Substitutions in a minibinder against a putative quinol monooxygenase

The starting design was a 63-residue minibinder, modelled with its third strand paired along a strand of the target, a putative quinol monooxygenase from Microbacteriaceae. Nothing here was measured: every structure and every effect on binding was predicted.

Target sequence: MNDDPVAAGQAPVDLIARIRAGRGHEESVAGLLAEYGQHVSRSPGTLRFEVYRDADDSSRFVVLERYADQAAFEHHLADPANAEFNGAIAGMVTGASELQFLRS

Starting design: SNSDEKYYLVKDYESDETYFMPEDELDSVLEENGIDEKNALIVLIINADESPYYEPLAKYGVY

This is the structural model for those sequences.
Amino acid sequence: MNDDPVAAGQAPVDLIARIRAGRGHEESVAGLLAEYGQHVSRSPGTLRFEVYRDADDSSRFVVLERYADQAAFEHHLADPANAEFNGAIAGMVTGASELQFLRS
Amino acid sequence: SNSDEKYYLVKDYESDETYFMPEDELDSVLEENGIDEKNALIVLIINADESPYYEPLAKYGVY
């Protein structure tokens, strides 16, 4: 019998994405995130992809993400839609976006 | 904290190159490689262990 913790590659992947739309791009970024989130959520390995907008600053977005395991996260990154989304928002965001990985 | 590792990932769309660097090296990497911030995606990666996430993020980008 084995009471070791779940191995790193088999544990769910949890992260927060923080994105700030540049001035005048707020609604375009919101739309792109909504469309991208609908696509990402269709993948069986995506357990959470929830887009929120800051209650006080309409330029700031938070995405709560959870993938079944590391392979599911890599599948998400390798989806051509990921590269398309990254390219589409690159000229529309300001400052550095953040990806914060979480431990559960 | 010391458990919070922070790295920048920069995707430069002019060169189609991706760069990873420690947090305090962003400005020098941008300058050394002639990266125009307006034509790049700059992302701060927080708490990513090098082993599980580094290679996929370097290969595919983020989000």

Binder I42, L44 and I46 made the strand pairing through backbone hydrogen bonds with target S97, L99 and F101. The binder's second helix laid Y53, L57 and Y60 over a hydrophobic patch that included target F73, L77 and F101. Its last residue, Y63, nestled among target I19, F85 and I89.

The first candidate carried I45M and I46S in the pairing strand. Per the model, these substitutions probably lowered affinity greatly. Binder I45 had rested against target L99 and F101, and binder I46 against target E98 and Q100. The variant could not be placed reliably, so its contacts were unknown. Isoleucine's branched side chain favors strand geometry, and replacing both may have loosened the pairing. The starting design was kept.

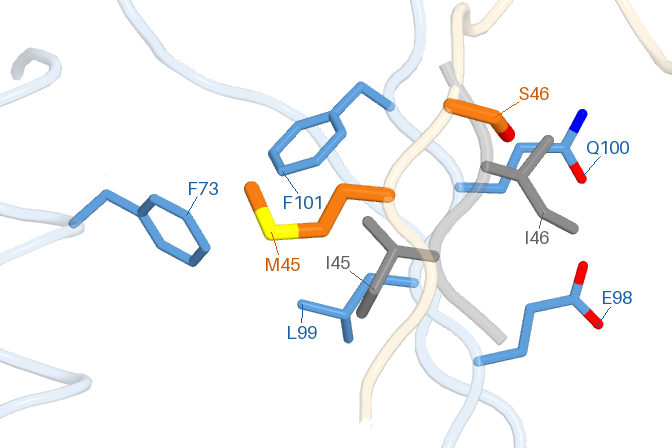
Binder I45M and I46S near target E98, L99, Q100 and F101, with old side chains gray, new ones orange and target residues blue. Dashes in these pictures mark polar contacts in a single prediction; the text goes by what most predictions agree on, which may be fewer bonds.

With I42L in the strand and G61M in the terminal loop, binding was expected to stay level with the best design so far. Like isoleucine, binder L42 touched target A96 and shared a backbone hydrogen bond with target S97. Binder M61 only grazed the target, as glycine had, while neighboring V62 lost its backbone bonds to target N82 and N86. Neither substitution was kept.

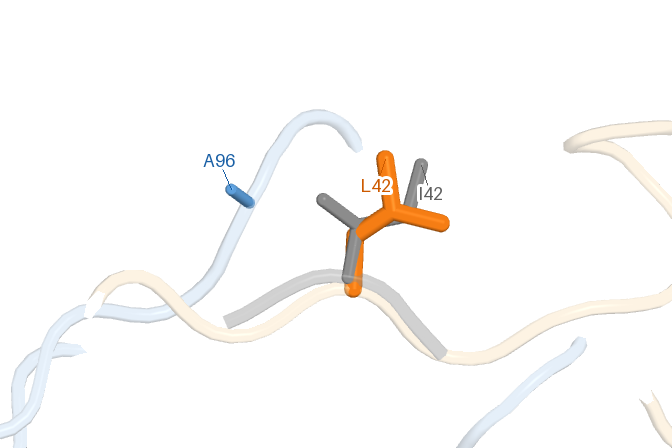
Binder I42L beside target A96.

For L41F and N47H, at opposite ends of the pairing strand, the predicted takeaway was that binding deteriorated sharply. Binder F41 met target N86 and A90, as leucine had. Binder H47 kept the hydrogen bond to the backbone of target F101, but it and binder A48 no longer lay against that residue. The bulkier rings may have fitted poorly, though these modest contact changes hardly explained so large a loss. The pair was dropped.

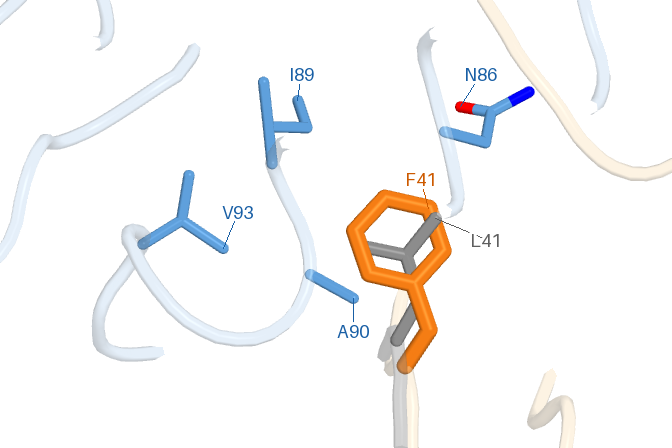
Binder L41F among target N86, I89, A90 and V93.

The variant with A48S and L57Y, modelled against the target, showed a large loss in affinity. Binder A48, in a loop, had touched target F101, and binder L57, in the second helix, had bridged target L77 and F101. No dependable placement emerged for the variant. Added polarity or bulk may have been unwelcome on this hydrophobic patch, and the starting design stayed.

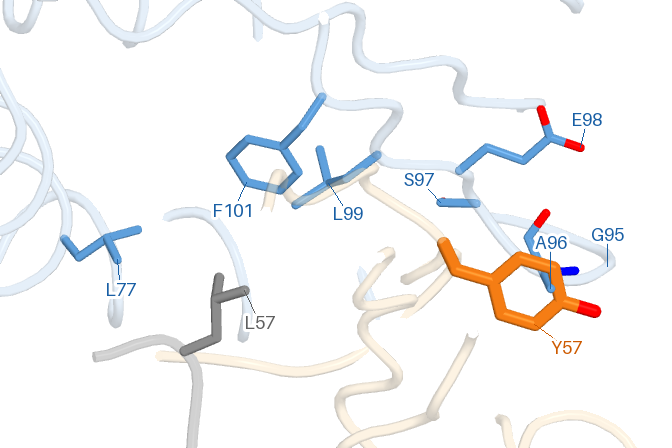
Binder L57Y, laid onto the earlier design's pose, with target L77, L99 and F101.

The predicted effect of the strand substitutions L41P and L44R on binding was a reduction. Binder P41 still touched target N86 and A90, and binder R44 turned a simple contact with target E98 into a salt bridge. However, binder Y13 lost its hydrogen bonds to the backbone of target N86 and G87. Proline may have strained the strand, and a salt bridge often barely repays the cost of shedding water. Both substitutions were discarded.

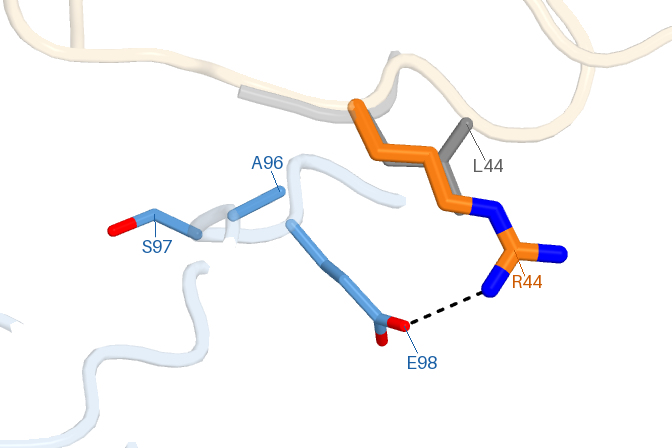
Binder L44R beside target A96, S97 and E98.

Per the model, L44Y and I46V, also in the strand, probably lowered affinity. Binder Y44 retained leucine's contacts, but the shorter V46 lost the backbone bond to target F101. The whole binder shifted, and its Y13 traded hydrogen bonds with target N86 and G87 for bonding to target N82. The strand seemed less well seated, and the starting design remained the best so far.

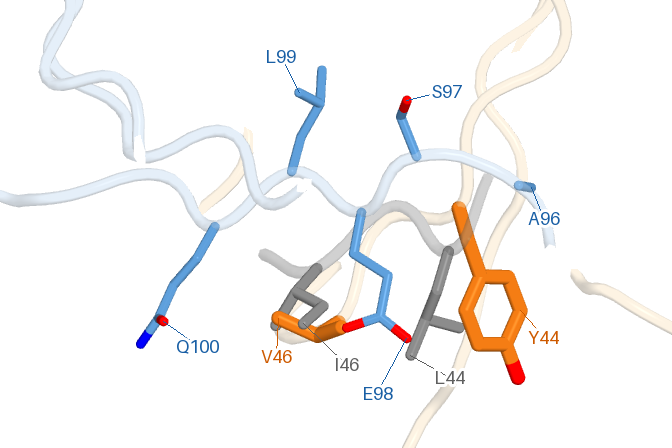
Binder L44Y and I46V along target A96 through Q100.

Once the loop substitutions K38E and N47G were introduced, binding was expected to increase. Binder E38 brushed target A90 and G91, where lysine had made no lasting contact. Binder G47 gave up asparagine's hydrogen bond and contact with target F101, while binder Y53 gained contact with target Q70. The contacts offered no clear explanation, though glycine might have eased the turn out of the strand, or the charge reversal might have helped. Both substitutions were carried forward.

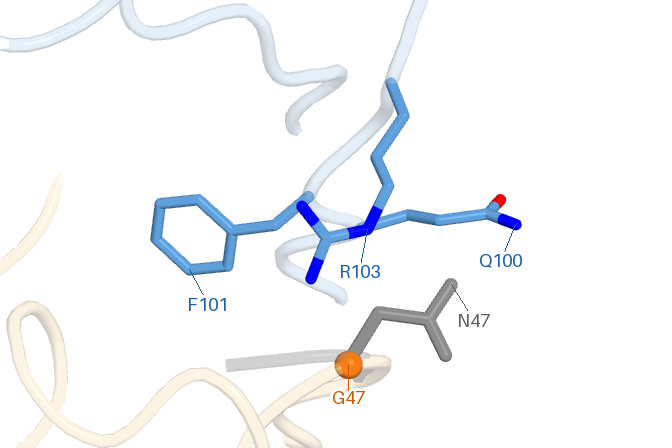
Binder N47G near target Q100, F101 and R103.

The computed takeaway for the loop substitutions D49E and V62I was that binding held steady. Binder D49 had no persistent contact in the best design so far, and the longer glutamate only just reached target R103. Binder I62 kept valine's contact with target L99 and its backbone bond to target N82, but lost the bond to N86. Both changes largely preserved side-chain chemistry, and neither was adopted.

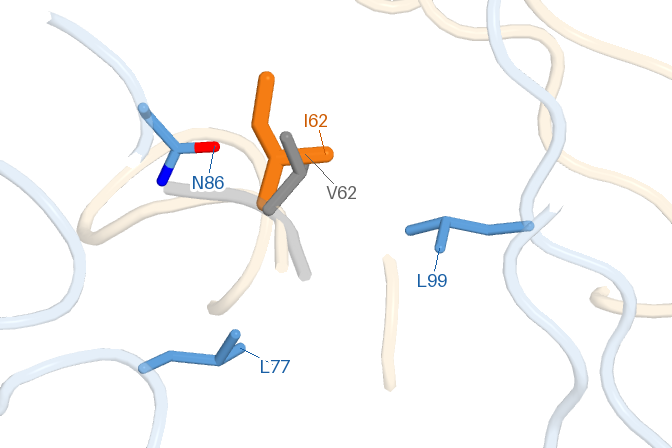
Binder V62I among target L77, N86 and L99.

The variant with P52R in the second helix and Y63F at the chain's end gave a predicted gain in affinity. Binder R52 kept proline's backbone bond to target Q70 and added hydrogen bonds to Q70 and the backbone of target A8. Binder F63 lost tyrosine's hydrogen bond to target S97, but extended its contacts to target A17, N86 and L99. Arginine's reach and a better match to the largely hydrophobic pocket could each have contributed. Both were carried forward.

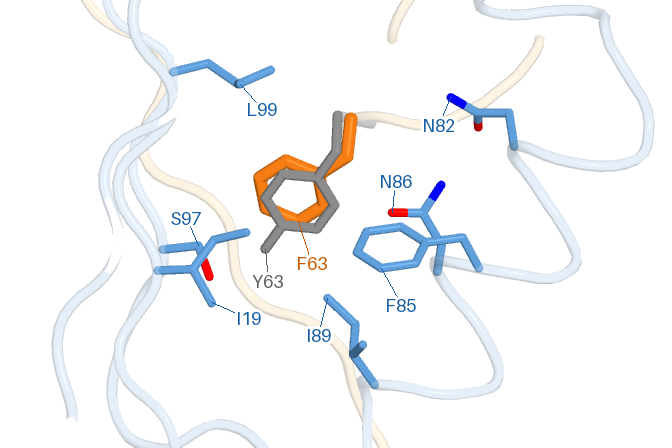
Binder Y63F among target I19, F85, I89, S97 and L99.

Judged against the best design so far, the predicted effect of I42L and F63H was a reduction in binding. Binder L42 again reproduced isoleucine's strand contacts. Binder H63 formed hydrogen bonds with target N86 and S97 but lost touch with target A17, I89 and L99. Although not tested alone, the polar ring plausibly suited this pocket less well than phenylalanine. The candidate was set aside.

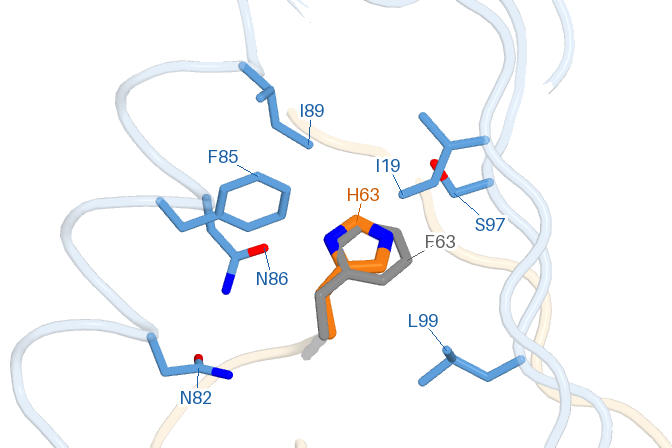
Binder F63H among target I19, F85, N86, I89 and S97.

Per the model, S3A and I42L probably did not alter affinity. Binder position 3, in the opening loop, stayed clear of the target as either serine or alanine. Binder L42 preserved the contacts with target A96 and S97, consistent with a position that works mainly through its backbone. Neither substitution was retained.

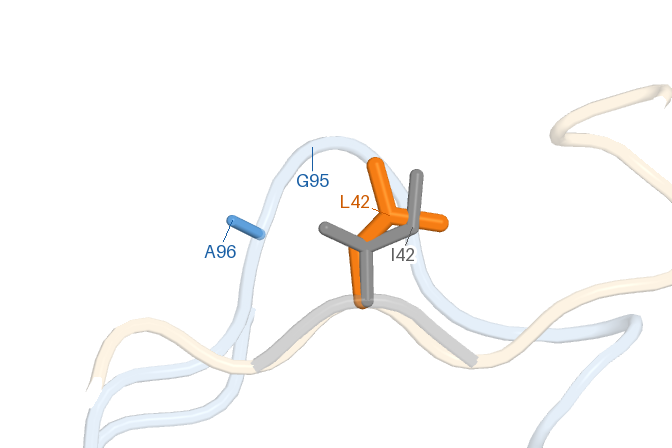
Binder I42L beside target G95 and A96.

With I42F in the strand and L57R in the second helix, binding was expected to decrease steeply. Binder F42 kept the existing strand contacts, whereas binder R57 lost leucine's hold on target L77 and F101 and found no new partner. Nearby, binder P56 parted from target E74. A charge facing the hydrophobic patch may have unsettled the helix, though the two substitutions were not separated. Both were dropped.

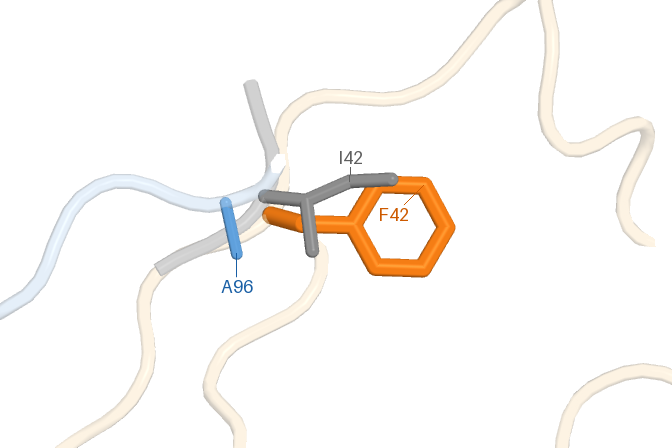
Binder I42F beside target A96.

For M21G in the second strand and A58I in the second helix, the predicted takeaway was that binding improved. Neither position made a lasting target contact before or after. Elsewhere, binder E37 gained hydrogen bonds to target T94 and the backbone of G95, and binder L41 reached target I89, while binder Y53 lost target F73. The benefit was presumably indirect, perhaps through an adjustment of the binder's own fold. Both substitutions were carried forward.

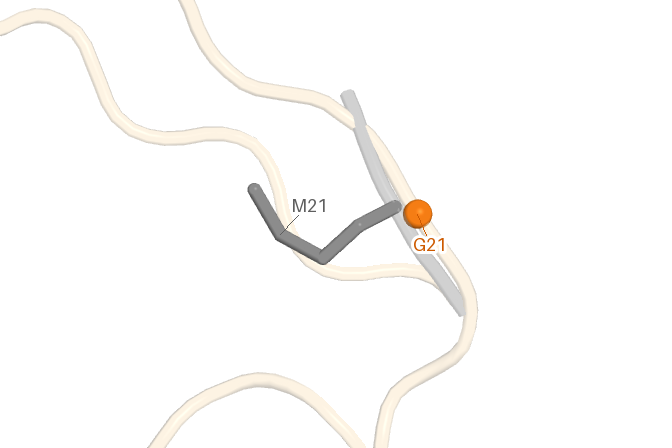
Binder M21G, with no target residue close enough to be drawn.

The variant with E50D and P56T, modelled against the target, showed a loss in affinity. Binder loop residue 50 exchanged a glancing contact with target A8 for another with target Q70. In the helix, binder T56 kept proline's contact with target E74 and added target L77. Yet hydrogen bonds from binder E37 to target T94, and from the backbone of binder R52 to target Q70, disappeared, possibly outweighing the additions. The pair was not kept.

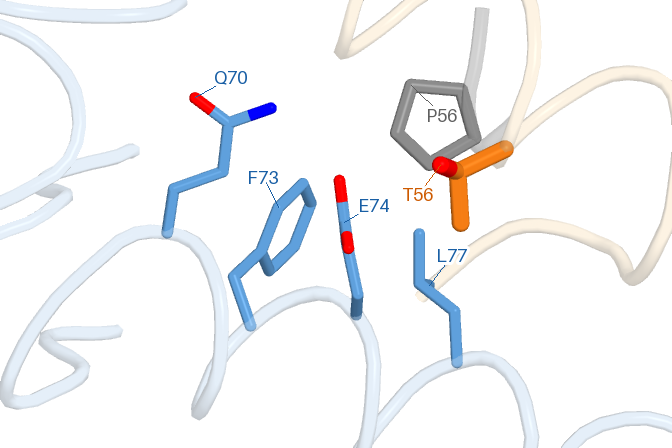
Binder P56T near target Q70, F73, E74 and L77.

The predicted effect of Y13F in a loop and I42M in the strand was neutral. Binder F13 added target N86 to its contacts with G87 and A90, and binder M42 touched target G95 as well as A96. Meanwhile, binder E37 lost its hydrogen bonds to target T94 and G95. Gains and losses may have cancelled, and the best design so far stood.

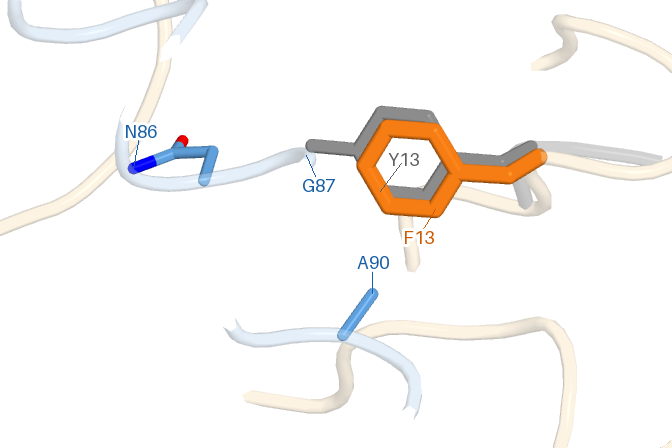
Binder Y13F near target N86, G87 and A90.

Per the model, Y53F in the second helix and G61S in the terminal loop probably lowered affinity greatly. Binder F53 kept tyrosine's contacts with target V13 and F101 and added target F73, while binder S61 skimmed the same residues as glycine. Binder E37 lost its hydrogen bonds, but that had also happened in the previous, neutral candidate. The contacts therefore left the size of this loss unexplained. Both substitutions were discarded.

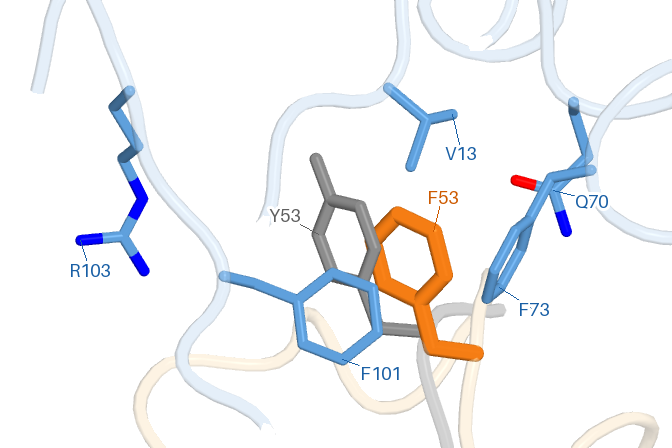
Binder Y53F among target V13, F73 and F101.

Once the loop substitutions Y13W and V62T were made, binding was expected to fall far below that of the best design so far. Binder W13 touched target N86 and G87 instead of G87 and A90. Binder T62 hydrogen-bonded to target N86, but valine's contact with target L99 and its backbone bonds to N82 and N86 were gone. A hydroxyl in place of a methyl group may have disturbed the tail, and tryptophan's bulk could also have mattered. Neither was kept.

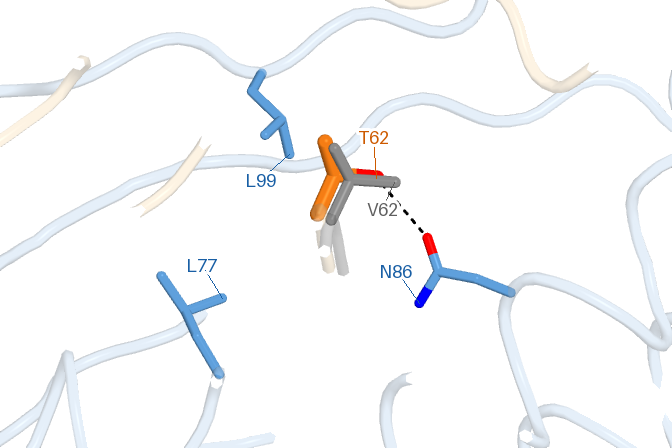
Binder V62T among target L77, N86 and L99.

The computed takeaway for R52P and F63I was that binding deteriorated severely. Restoring proline to the binder's helix removed the side-chain hydrogen bonds to target A8 and Q70. Binder I63 still touched target I19 and F85 but lost A17, I89, S97 and L99, suggesting that it filled the pocket less fully than the ring. Either change could have been costly, and both were dropped.

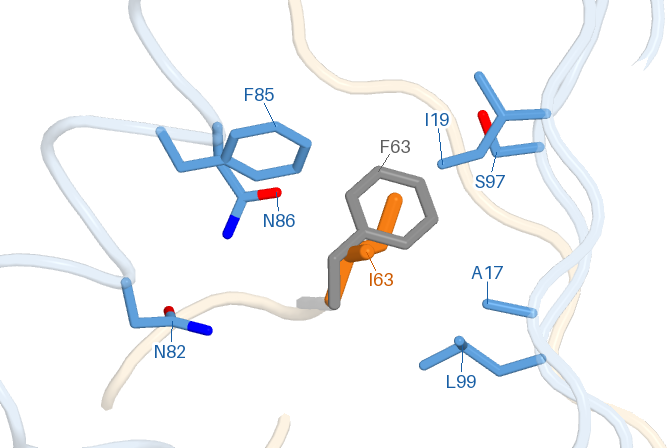
Binder F63I among target A17, I19, F85, S97 and L99.

The best design overall carried M21G, K38E, N47G, P52R, A58I and Y63F. It was predicted to bind far better than the start, with a confidently modelled interface.

Final design: SNSDEKYYLVKDYESDETYFGPEDELDSVLEENGIDEENALIVLIIGADESRYYEPLIKYGVF

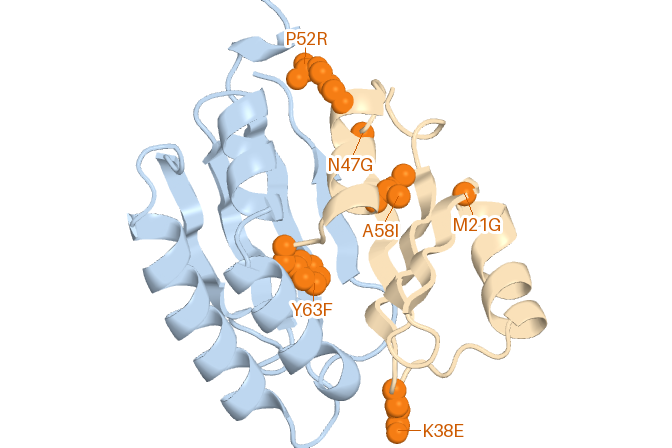
The final complex, with the target pale blue, the binder pale orange and side chains that differ from the start as orange spheres.

The predictions favored a binder whose positions 42, 44 and 46 paired through the backbone with target S97, L99 and F101. Leucine at binder 41 and 44 and isoleucine at 45 and 46 suited this strand, while position 42 also tolerated leucine or methionine. In the helix, the favored design had a long hydrogen-bond donor at binder 52 for target A8 and Q70, tyrosine at binder 53, and leucine at binder 57 against target L77 and F101. Its tail offered a branched hydrophobic residue at 62 to target L99, and phenylalanine at 63 to the pocket around target I19, F85 and I89.

Because substitutions came in pairs, these preferences remained inferences. The predictions argued against proline or serine in the pairing strand, charge or extra bulk at binder 57, a polar side chain at 62, and histidine or isoleucine at 63. They gave no support to trading hydrophobic contact in the binder's tail for a new hydrogen bond.